# A nanobody interface on a MerR-type helix-turn-helix protein

The target is an Actinomycetes protein containing a MerR-type helix-turn-helix domain, a fold known from bacterial transcriptional regulators. The sequence used here may be only one domain of the protein.

Target sequence: MTVDGTMHIGELAERTGLSLRSLRHWDELGLVHASGRTEGGFRLYSEADEQRVRLIMSMKPFGFTLEELAELADAIEAAPADPLSALPDERATWFRDEMQRRRDKLARQLEDADELLERIRPS

The site is mostly helical, with a few loop residues, and mixes hydrophobic side chains with acidic and basic ones. The binder is a nanobody (VHH) of 122 residues.

Starting nanobody sequence: QVQLVESGGGSVQPGESLRLSCQASGRSFRFMVFAWYRQAPGKQRELVARISLNGYTTYGDSAWGRFTISRDNTRNTVYLQMTSLNVEDTAVYYCNGLRYSLDPDESDEEYWGRGTQVTVSS

The two are predicted to dock like this:
Amino acid sequence: MTVDGTMHIGELAERTGLSLRSLRHWDELGLVHASGRTEGGFRLYSEADEQRVRLIMSMKPFGFTLEELAELADAIEAAPADPLSALPDERATWFRDEMQRRRDKLARQLEDADELLERIRPS
Amino acid sequence: QVQLVESGGGSVQPGESLRLSCQASGRSFRFMVFAWYRQAPGKQRELVARISLNGYTTYGDSAWGRFTISRDNTRNTVYLQMTSLNVEDTAVYYCNGLRYSLDPDESDEEYWGRGTQVTVSS
């Protein structure tokens, strides 16, 4: 249910596919912040909060640490057109190189999976 | 991956005050709960004070009313302000940090400093 363009945690979980337990944990850590609260004290999340959750979920398979996830997510929010510009030069270089390295690792894994699928194909 | 470094220990007389500091390395500070423990000669290590991510504090029995734990997120530093010190407060004081995991089902990571000596004698 979205009132004033906001949603409760249950709708956020449904939209993102992240469990309620994980969403509450990420909110407690300060990795994701509710944009507001109802008069009863229930958390309200915006579409921007949803996009931050989706971003963090997309980065998890790459193996980034909690600190690295927070750092990159904050940079993307601060400078959407050029996120690495929001970081010190050393960090920007590290993230650029590390993302490339991890992307290449995933590409090799995909190649291995394709080869395995071909090997088990009926001939 | 986190190192905790205590400072501010020393020798004081009964009734005096000291402030201990614990500095955390790296980028984990905002995701950590901190505590001070102490160990006097021949005794078990005991909790002195704990402070959560959001600044909520709890105190061990020996520290109640005399010691204050605080954190400064901009300096990545935790403090223990000790007042009305007495000879029973003589101990090595240790900084402890617990770094939360991203996944609520995974174990959190615990870190210990090397300790700083506090001696209270007349």
């Amino acid at each position: 249910m979205t009132v004033d363009g906001t949603m409760h945690i249950g709708e956020l979980a449904e939209r993102t596919g992240l469990s309620l337990r994980s969403l509450r944990h990420w909110d407690e850590l300060g990795l994701v912040h509710a944009s507001g609260r109802t008069e009863g004290g229930f958390r309200l999340y915006s579409e921007a909060d949803e996009q931050r959750v989706r971003l963090i979920m997309s980065m998890k398979p790459f193996g980034f640490t909690l600190e690295e996830l927070a750092e990159l997510a904050d940079a993307i929010e601060a400078a959407p057109a050029d996120p690495l510009s929001a970081l010190p030069d050393e960090r920007a270089t590290w993230f650029r190189d590390e993302m490339q390295r991890r992307r290449d690792k995933l590409a090799r894994q995909l190649e291995d999976a394709d080869e395995l699928l071909e090997r088990i194909r009926p001939s | 991956q986190v190192q905790l470094v205590e400072s501010g220990g020393g020798s004081v007389q009964p009734g005096e005050s000291l402030r201990l500091s614990c500095q955390a390395s790296g980028r984990s500070f905002r995701f950590m709960v901190f505590a001070w423990y102490r160990q006097a000669p021949g005794k078990q290590r005991e909790l002195v004070a704990r402070i959560s991510l959001n600044g909520y504090t709890t105190y061990g029995d020996s520290a109640w009313g005399r010691f204050t734990i605080s954190r400064d997120n901009t300096r990545n530093t935790v403090y223990l302000q000790m007042t009305s010190l007495n000879v029973e407060d003589t101990a090595v004081y240790y900084c402890n940090g617990l770094r939360y995991s991203l996944d609520p089902d995974e174990s959190d990571e615990e870190y210990w400093g090397r300790g700083t000596q506090v001696t209270v004698s007349s």

Residues are numbered sequentially along each chain, without an antibody numbering scheme. Every structure and outcome below reflects a computed prediction of the interface, and none comes from a laboratory measurement. Each variant is built from and compared with the parent sequence, the most favorable design up to that point. Substitutions always refer to the nanobody.

## The CDR1 face

Leucine in place of Phe31 is predicted to diminish binding greatly. In the parent sequence, this CDR1 ring rests against the target's Leu66, Glu67 and Ala70. The variant cannot be placed reliably on the target, so its contacts are unknown. Leucine is hydrophobic too, but it is smaller and branched, which suggests that the size and shape of the ring matter here.

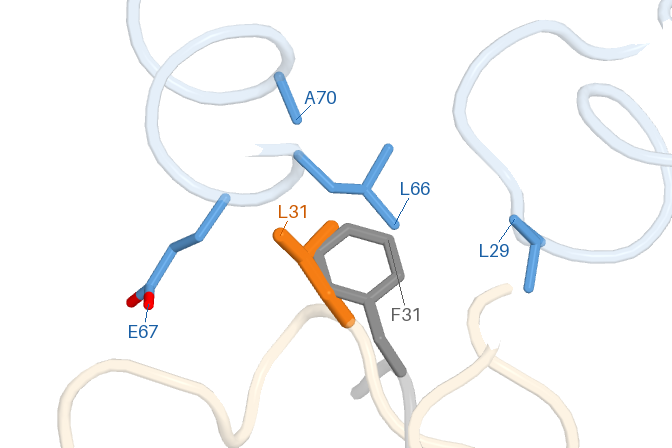
Leucine in place of Phe31 beside the target's Leu29, Leu66, Glu67 and Ala70, with the old side chain in gray, the new one in orange and target residues in blue. These views use one predicted model apiece and draw its polar contacts as dashes; some don't hold up in repeat predictions, and the text doesn't count them.

With valine in place of Arg30, predicted binding falls steeply. The arginine forms a salt bridge with the target's Asp74 and a hydrogen bond to the backbone of the target's Gly30. Valine has neither the charge nor the reach for these interactions, and their loss may be why no dependable complex emerges.

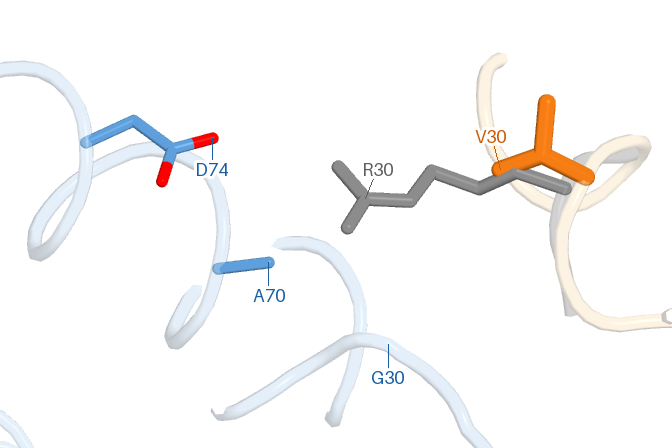
Valine in place of Arg30, overlaid on the parent's pose, with the target's Gly30, Ala70 and Asp74.

Histidine in place of Arg27 is also expected to diminish binding sharply. The arginine lies against the target's Glu67 and Arg91, although the latter shares its positive charge. A shorter, mostly neutral histidine should ease that repulsion, yet the variant's placement becomes uncertain. The length of arginine, or its charge in an otherwise acidic neighborhood, may outweigh the cost of sitting near Arg91.

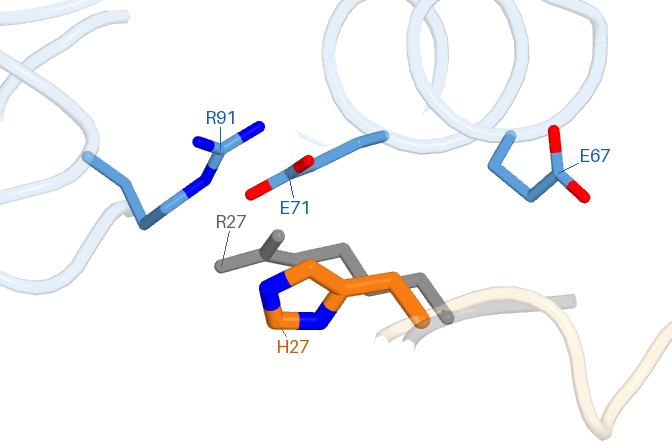
Histidine in place of Arg27, with the target's Glu67, Glu71 and Arg91.

## Positions 28 and 101 and their surroundings

Proline in place of Ser28, together with aspartate in place of Ser101, is predicted to diminish binding severely. Ser28 in CDR1 touches the target's Glu67 and hydrogen-bonds to it, while Ser101 in CDR3 bonds through its backbone to the target's His25. The variant has no well-defined binding mode. Proline restricts a loop's backbone and aspartate adds a negative charge, but the effects of the two cannot be separated.

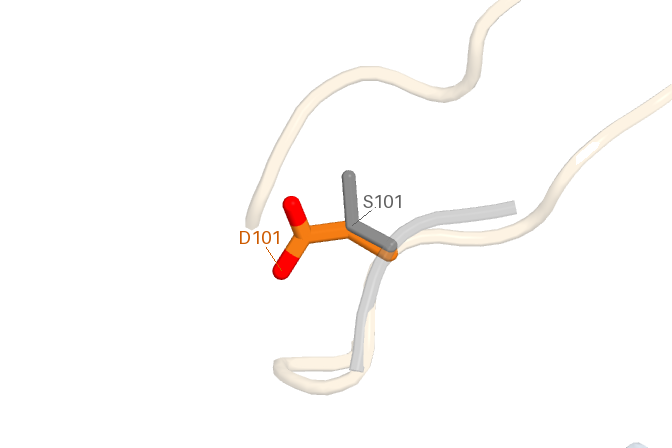
Aspartate in place of Ser101, with no target residue near enough to be drawn.

Histidine in place of Ser101 leaves predicted binding essentially unchanged. The backbone hydrogen bond to the target's His25 persists, as is reasonable for a bond that does not use the side chain. The position appears to have room for a ring, though this polar one adds no contact. The parent sequence keeps its serine.

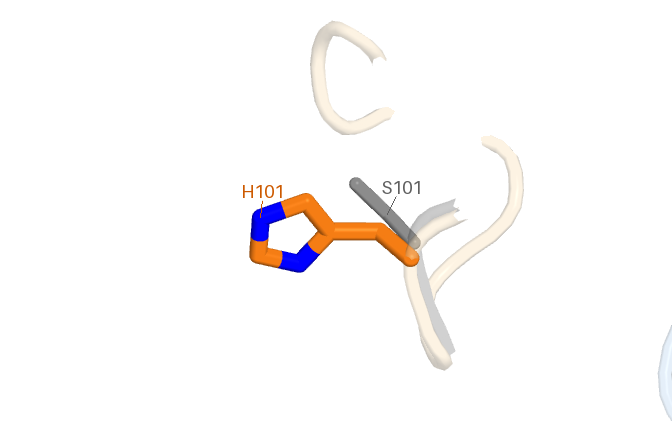
Histidine in place of Ser101, with no target residue within drawing range.

Phenylalanine in place of Ser101 is predicted to boost binding, and the variant becomes the parent sequence. Position 101 still makes only its backbone bond to the target's His25, and the differences lie elsewhere. The nanobody's Leu102 gains contact with the target's Leu66, its Arg27 loses contact with the target's Glu67, and its Arg30 comes near the like-charged Arg52 of the target. A hydrophobic ring may settle CDR3 against the target in a way that serine and histidine do not, although the contacts give only indirect support for this.

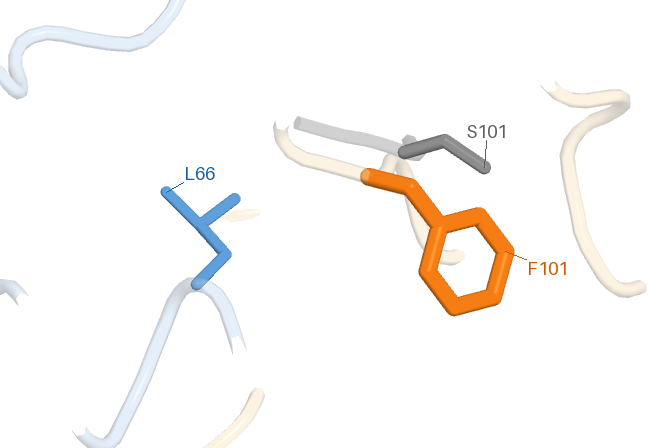
Phenylalanine in place of Ser101, with the target's Leu66.

Combining threonine in place of Ser28 with tyrosine in place of Phe31 lowers predicted binding by a wide margin. In the parent sequence, Ser28 bonds to the target's Glu67, and Phe31 nestles among the target's Leu29, Leu66, Glu67 and Ala70. The variant yields no trustworthy arrangement. Tyrosine brings a hydroxyl to a largely nonpolar patch and threonine adds a branch next to the backbone, so either or both could be responsible.

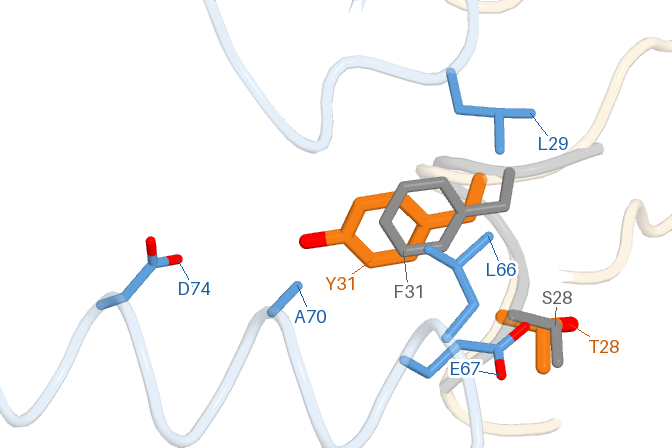
Tyrosine in place of Phe31 and threonine in place of Ser28, with the target's Leu29, Leu66, Glu67, Ala70 and Asp74.

For alanine in place of Ser28, the prediction is a boost in binding, and the substitution is carried forward. Alanine gives up the hydrogen bond to the target's Glu67 and only grazes that residue. The serine's bond is evidently dispensable in the model, perhaps because an exposed hydrogen bond gains little over bonding with water. The contacts do not explain the improvement itself.

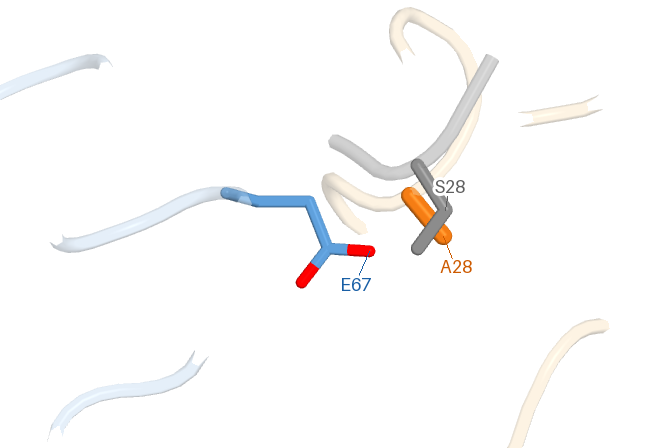
Alanine in place of Ser28, with the target's Glu67.

## CDR2 and the flanking loops

Threonine in place of Ser52, paired with isoleucine in place of Leu53, is predicted to boost binding, and both enter the parent sequence. Position 52 makes no lasting contact with the target before or after, and isoleucine rests on the target's Leu29 as leucine does. What is new is a hydrogen bond from the nanobody's Asn54 to the backbone of the target's Glu28. Both new side chains branch close to the backbone and may hold CDR2 in a shape that presents Asn54 better, but neither can be credited alone.

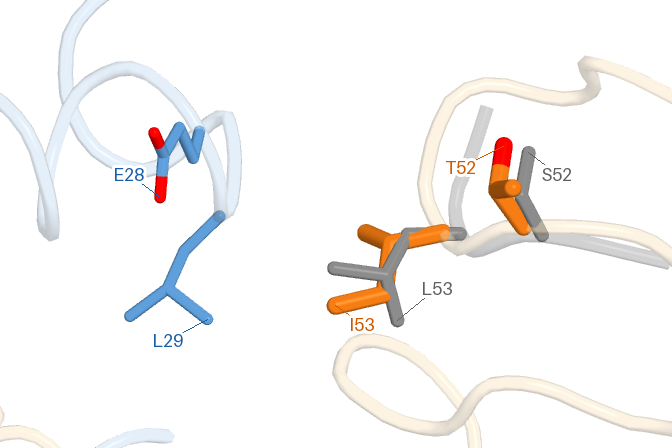
Isoleucine in place of Leu53 and threonine in place of Ser52, with the target's Glu28 and Leu29.

A large drop in predicted binding follows from histidine in place of Asp103. This CDR3 aspartate only brushes the target's His25, yet the variant has no credible docked position. So slight a contact does not account for the result. The aspartate may instead help to shape the loop, or supply a useful negative charge near the target's basic residues.

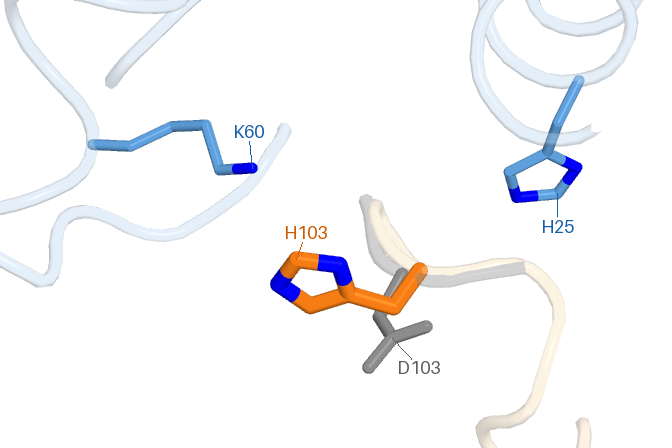
Histidine in place of Asp103, with the target's His25 and Lys60.

Back in CDR1, tryptophan in place of Arg27 is predicted to diminish binding. The indole ring keeps the contact with the target's Arg91 and removes the pairing of like charges, so the contacts alone would not suggest a loss. As with histidine, the missing positive charge may matter, since the target's Glu71 and Glu90 are nearby. Retaining the contact with Arg91 could explain why the setback is milder than with histidine.

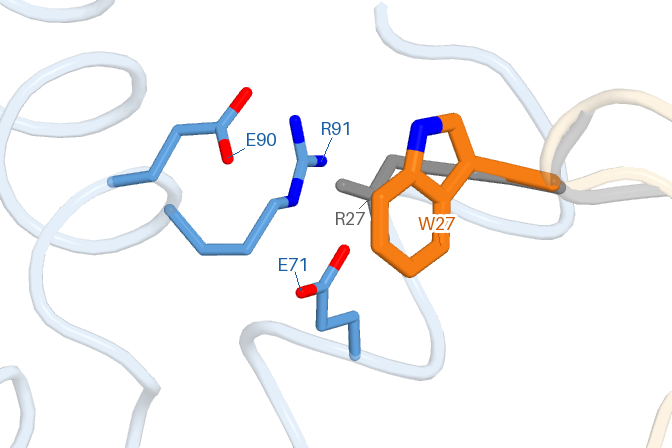
Tryptophan in place of Arg27, with the target's Glu71, Glu90 and Arg91.

Aspartate in place of Arg27 is expected to diminish binding markedly. A negative charge might seem a natural partner for the target's Arg91, but the short side chain loses that contact and sits near the target's Glu67, another negative charge. All three replacements at this position are consistent with a preference for a long, positive side chain, suited to the surrounding glutamates despite the neighboring arginine.

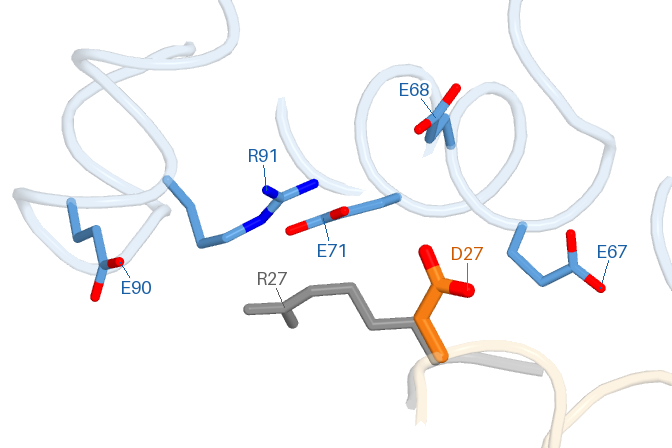
Aspartate in place of Arg27, with the target's Glu67, Glu68, Glu71, Glu90 and Arg91.

## The CDR3 loop and the hydrophobic surface

Glutamine in place of Pro104 brings a large predicted loss of binding. The proline ring sits against Arg21, Ser22 and His25 on a target helix, and without it the nanobody's position is poorly determined. Proline offers a compact nonpolar surface and also restrains the backbone. A flexible, polar glutamine probably replaces neither property.

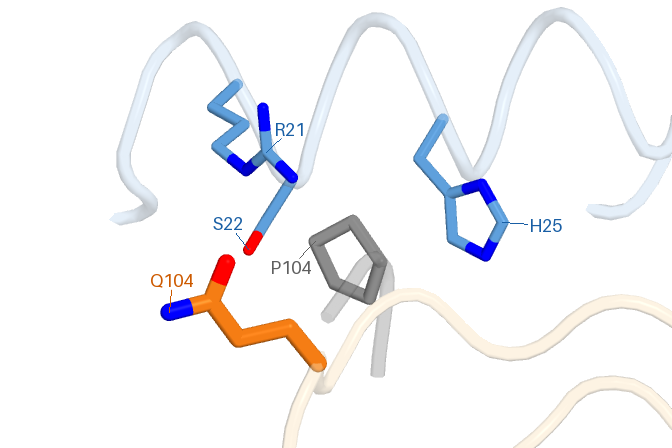
Glutamine in place of Pro104, overlaid on the parent's pose, with the target's Arg21, Ser22 and His25.

Glycine in place of Asp103 is likewise predicted to diminish binding strongly. The aspartate's contact with the target's His25 is marginal, but again no reliable complex forms in the model. Since both a bulkier residue and the smallest one fare poorly, crowding is unlikely to be the whole explanation. The aspartate itself seems to contribute, perhaps through its charge or by organizing the loop between the nanobody's Leu102 and Pro104.

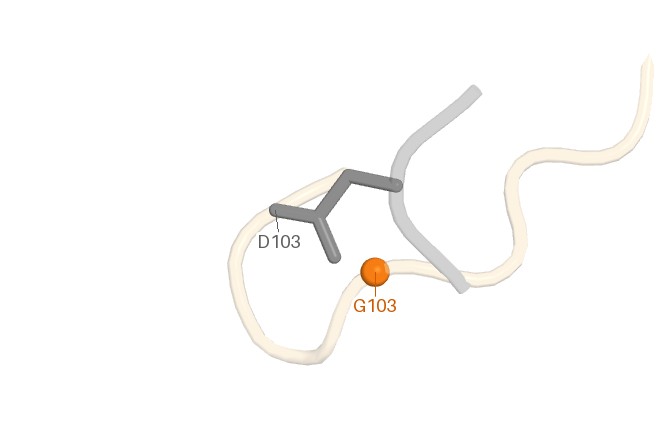
Glycine in place of Asp103, overlaid on the parent's pose, with no target residue close enough to show.

When CDR1 carries lysine in place of Phe31, binding is predicted to diminish drastically. The ring now contacts the target's Leu29, Leu31, Leu66, Glu67 and Ala70, whereas the lysine variant finds no convincing fit. Lysine could in principle pair with Glu67, but it would bring a charge among leucines and give up a broad, flat surface. Taken with the leucine variant, this points to a need for both nonpolar character and aromatic shape.

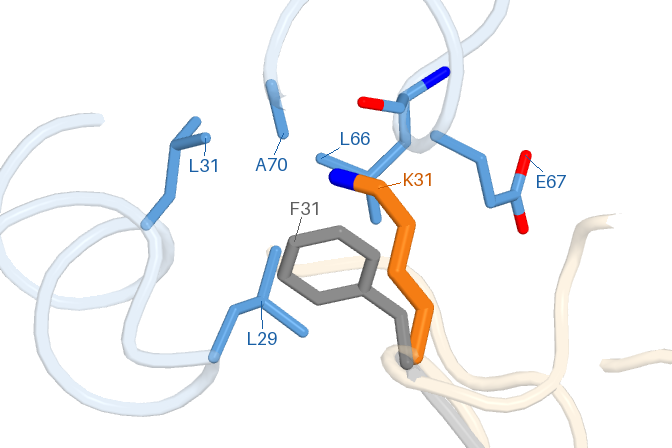
Lysine in place of Phe31, overlaid on the parent's pose, with the target's Leu29, Leu31, Leu66, Glu67 and Ala70.

Serine in place of Asp108 is predicted to boost binding and is kept in the parent sequence. Neither residue at this CDR3 position makes a persistent contact with the target, so the contacts leave the gain unexplained. Removing a negative charge from an acidic stretch of the loop could reduce repulsion within CDR3 or toward the target, but this is conjecture.

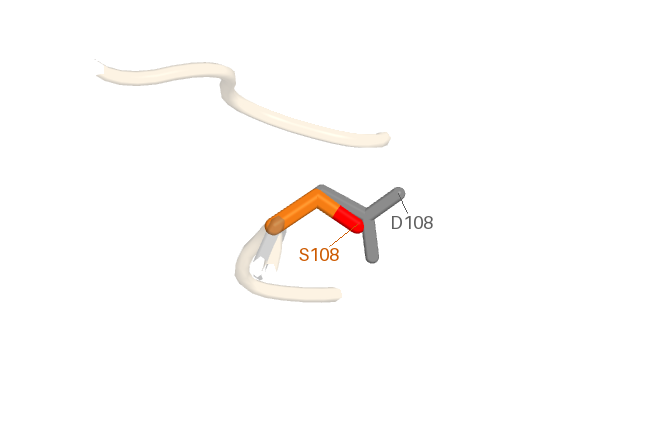
Serine in place of Asp108, with no target residue near enough to appear.

With glutamate in place of Pro104, the model predicts greatly diminished binding. The glutamate does form a salt bridge with the target's Arg21, but the proline's snug contacts with Arg21, Ser22 and His25 are gone and the nanobody shifts on the target. As with glutamine, the likely cost is the loss of a rigid, close-fitting ring, for which a new ion pair does not compensate.

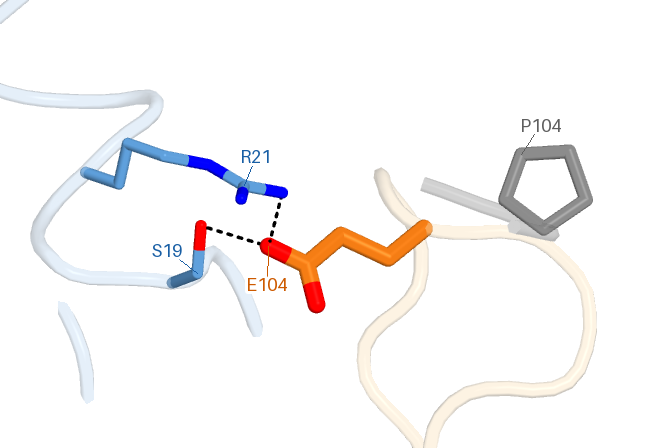
Glutamate in place of Pro104, with the parent overlaid on the variant's pose, beside the target's Ser19 and Arg21.

Phenylalanine in place of Leu102 is expected to diminish binding substantially. The leucine fits among the target's Trp26, Lys60, Leu66 and Leu69, and its backbone hydrogen-bonds to Trp26. Phenylalanine keeps the side-chain contacts with Trp26, Lys60 and Leu69 and reaches the target's Leu31 and Ile56, but loses both Leu66 and the hydrogen bond. The larger ring probably displaces the backbone, so reaching further into the hydrophobic surface comes at the expense of fit.

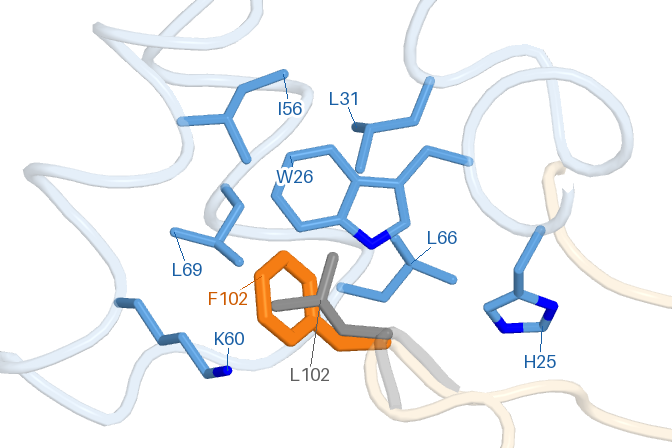
Phenylalanine in place of Leu102, with the target's His25, Trp26, Leu31, Ile56, Lys60, Leu66 and Leu69.

## The interface as a whole

The best design overall carries alanine in place of Ser28, threonine in place of Ser52, isoleucine in place of Leu53, phenylalanine in place of Ser101 and serine in place of Asp108. It is predicted to bind far better than the starting nanobody, and its interface is modelled with confidence.

Final nanobody sequence: QVQLVESGGGSVQPGESLRLSCQASGRAFRFMVFAWYRQAPGKQRELVARITINGYTTYGDSAWGRFTISRDNTRNTVYLQMTSLNVEDTAVYYCNGLRYFLDPDESSEEYWGRGTQVTVSS

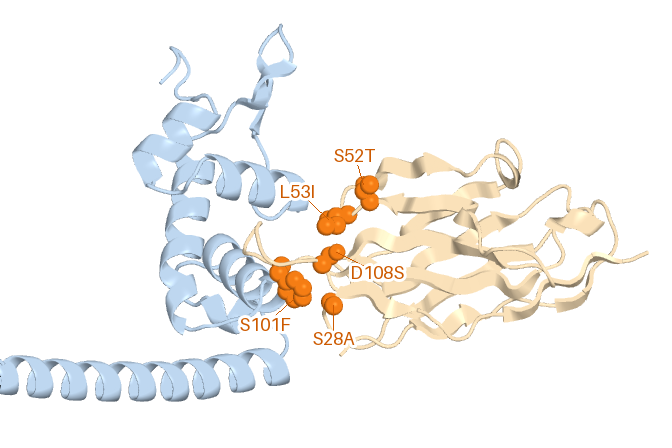
The final complex, with the target in pale blue, the nanobody in pale orange and the side chains that differ from the start as orange spheres.

The predictions favor a binder that covers the target's hydrophobic surface with closely matched shapes: phenylalanine at nanobody position 31 against the target's leucines and Ala70, leucine at 102 beside the target's Trp26, and proline at 104 against the helix bearing Arg21 and His25. They also favor arginine at nanobody position 30, paired with the target's Asp74, arginine at 27, and aspartate at 103 despite its slight contact. The nanobody's Arg99 and Asp105 form salt bridges with the target's Glu67 and Arg21, respectively, and its Tyr100 lies on the target's Leu29, though no variant tests these three.

The predicted gains come from around this core: a small alanine at nanobody position 28, the threonine and isoleucine pair at 52 and 53, a hydrophobic ring at 101 and a neutral serine at 108. The predictions weigh against a smaller or charged residue at 31, a larger ring at 102, a flexible polar residue at 104, and replacing the charged residues at 27, 30 and 103. On this target, they favor preserving the fit of the central side chains over trading it for a new salt bridge or more hydrophobic bulk.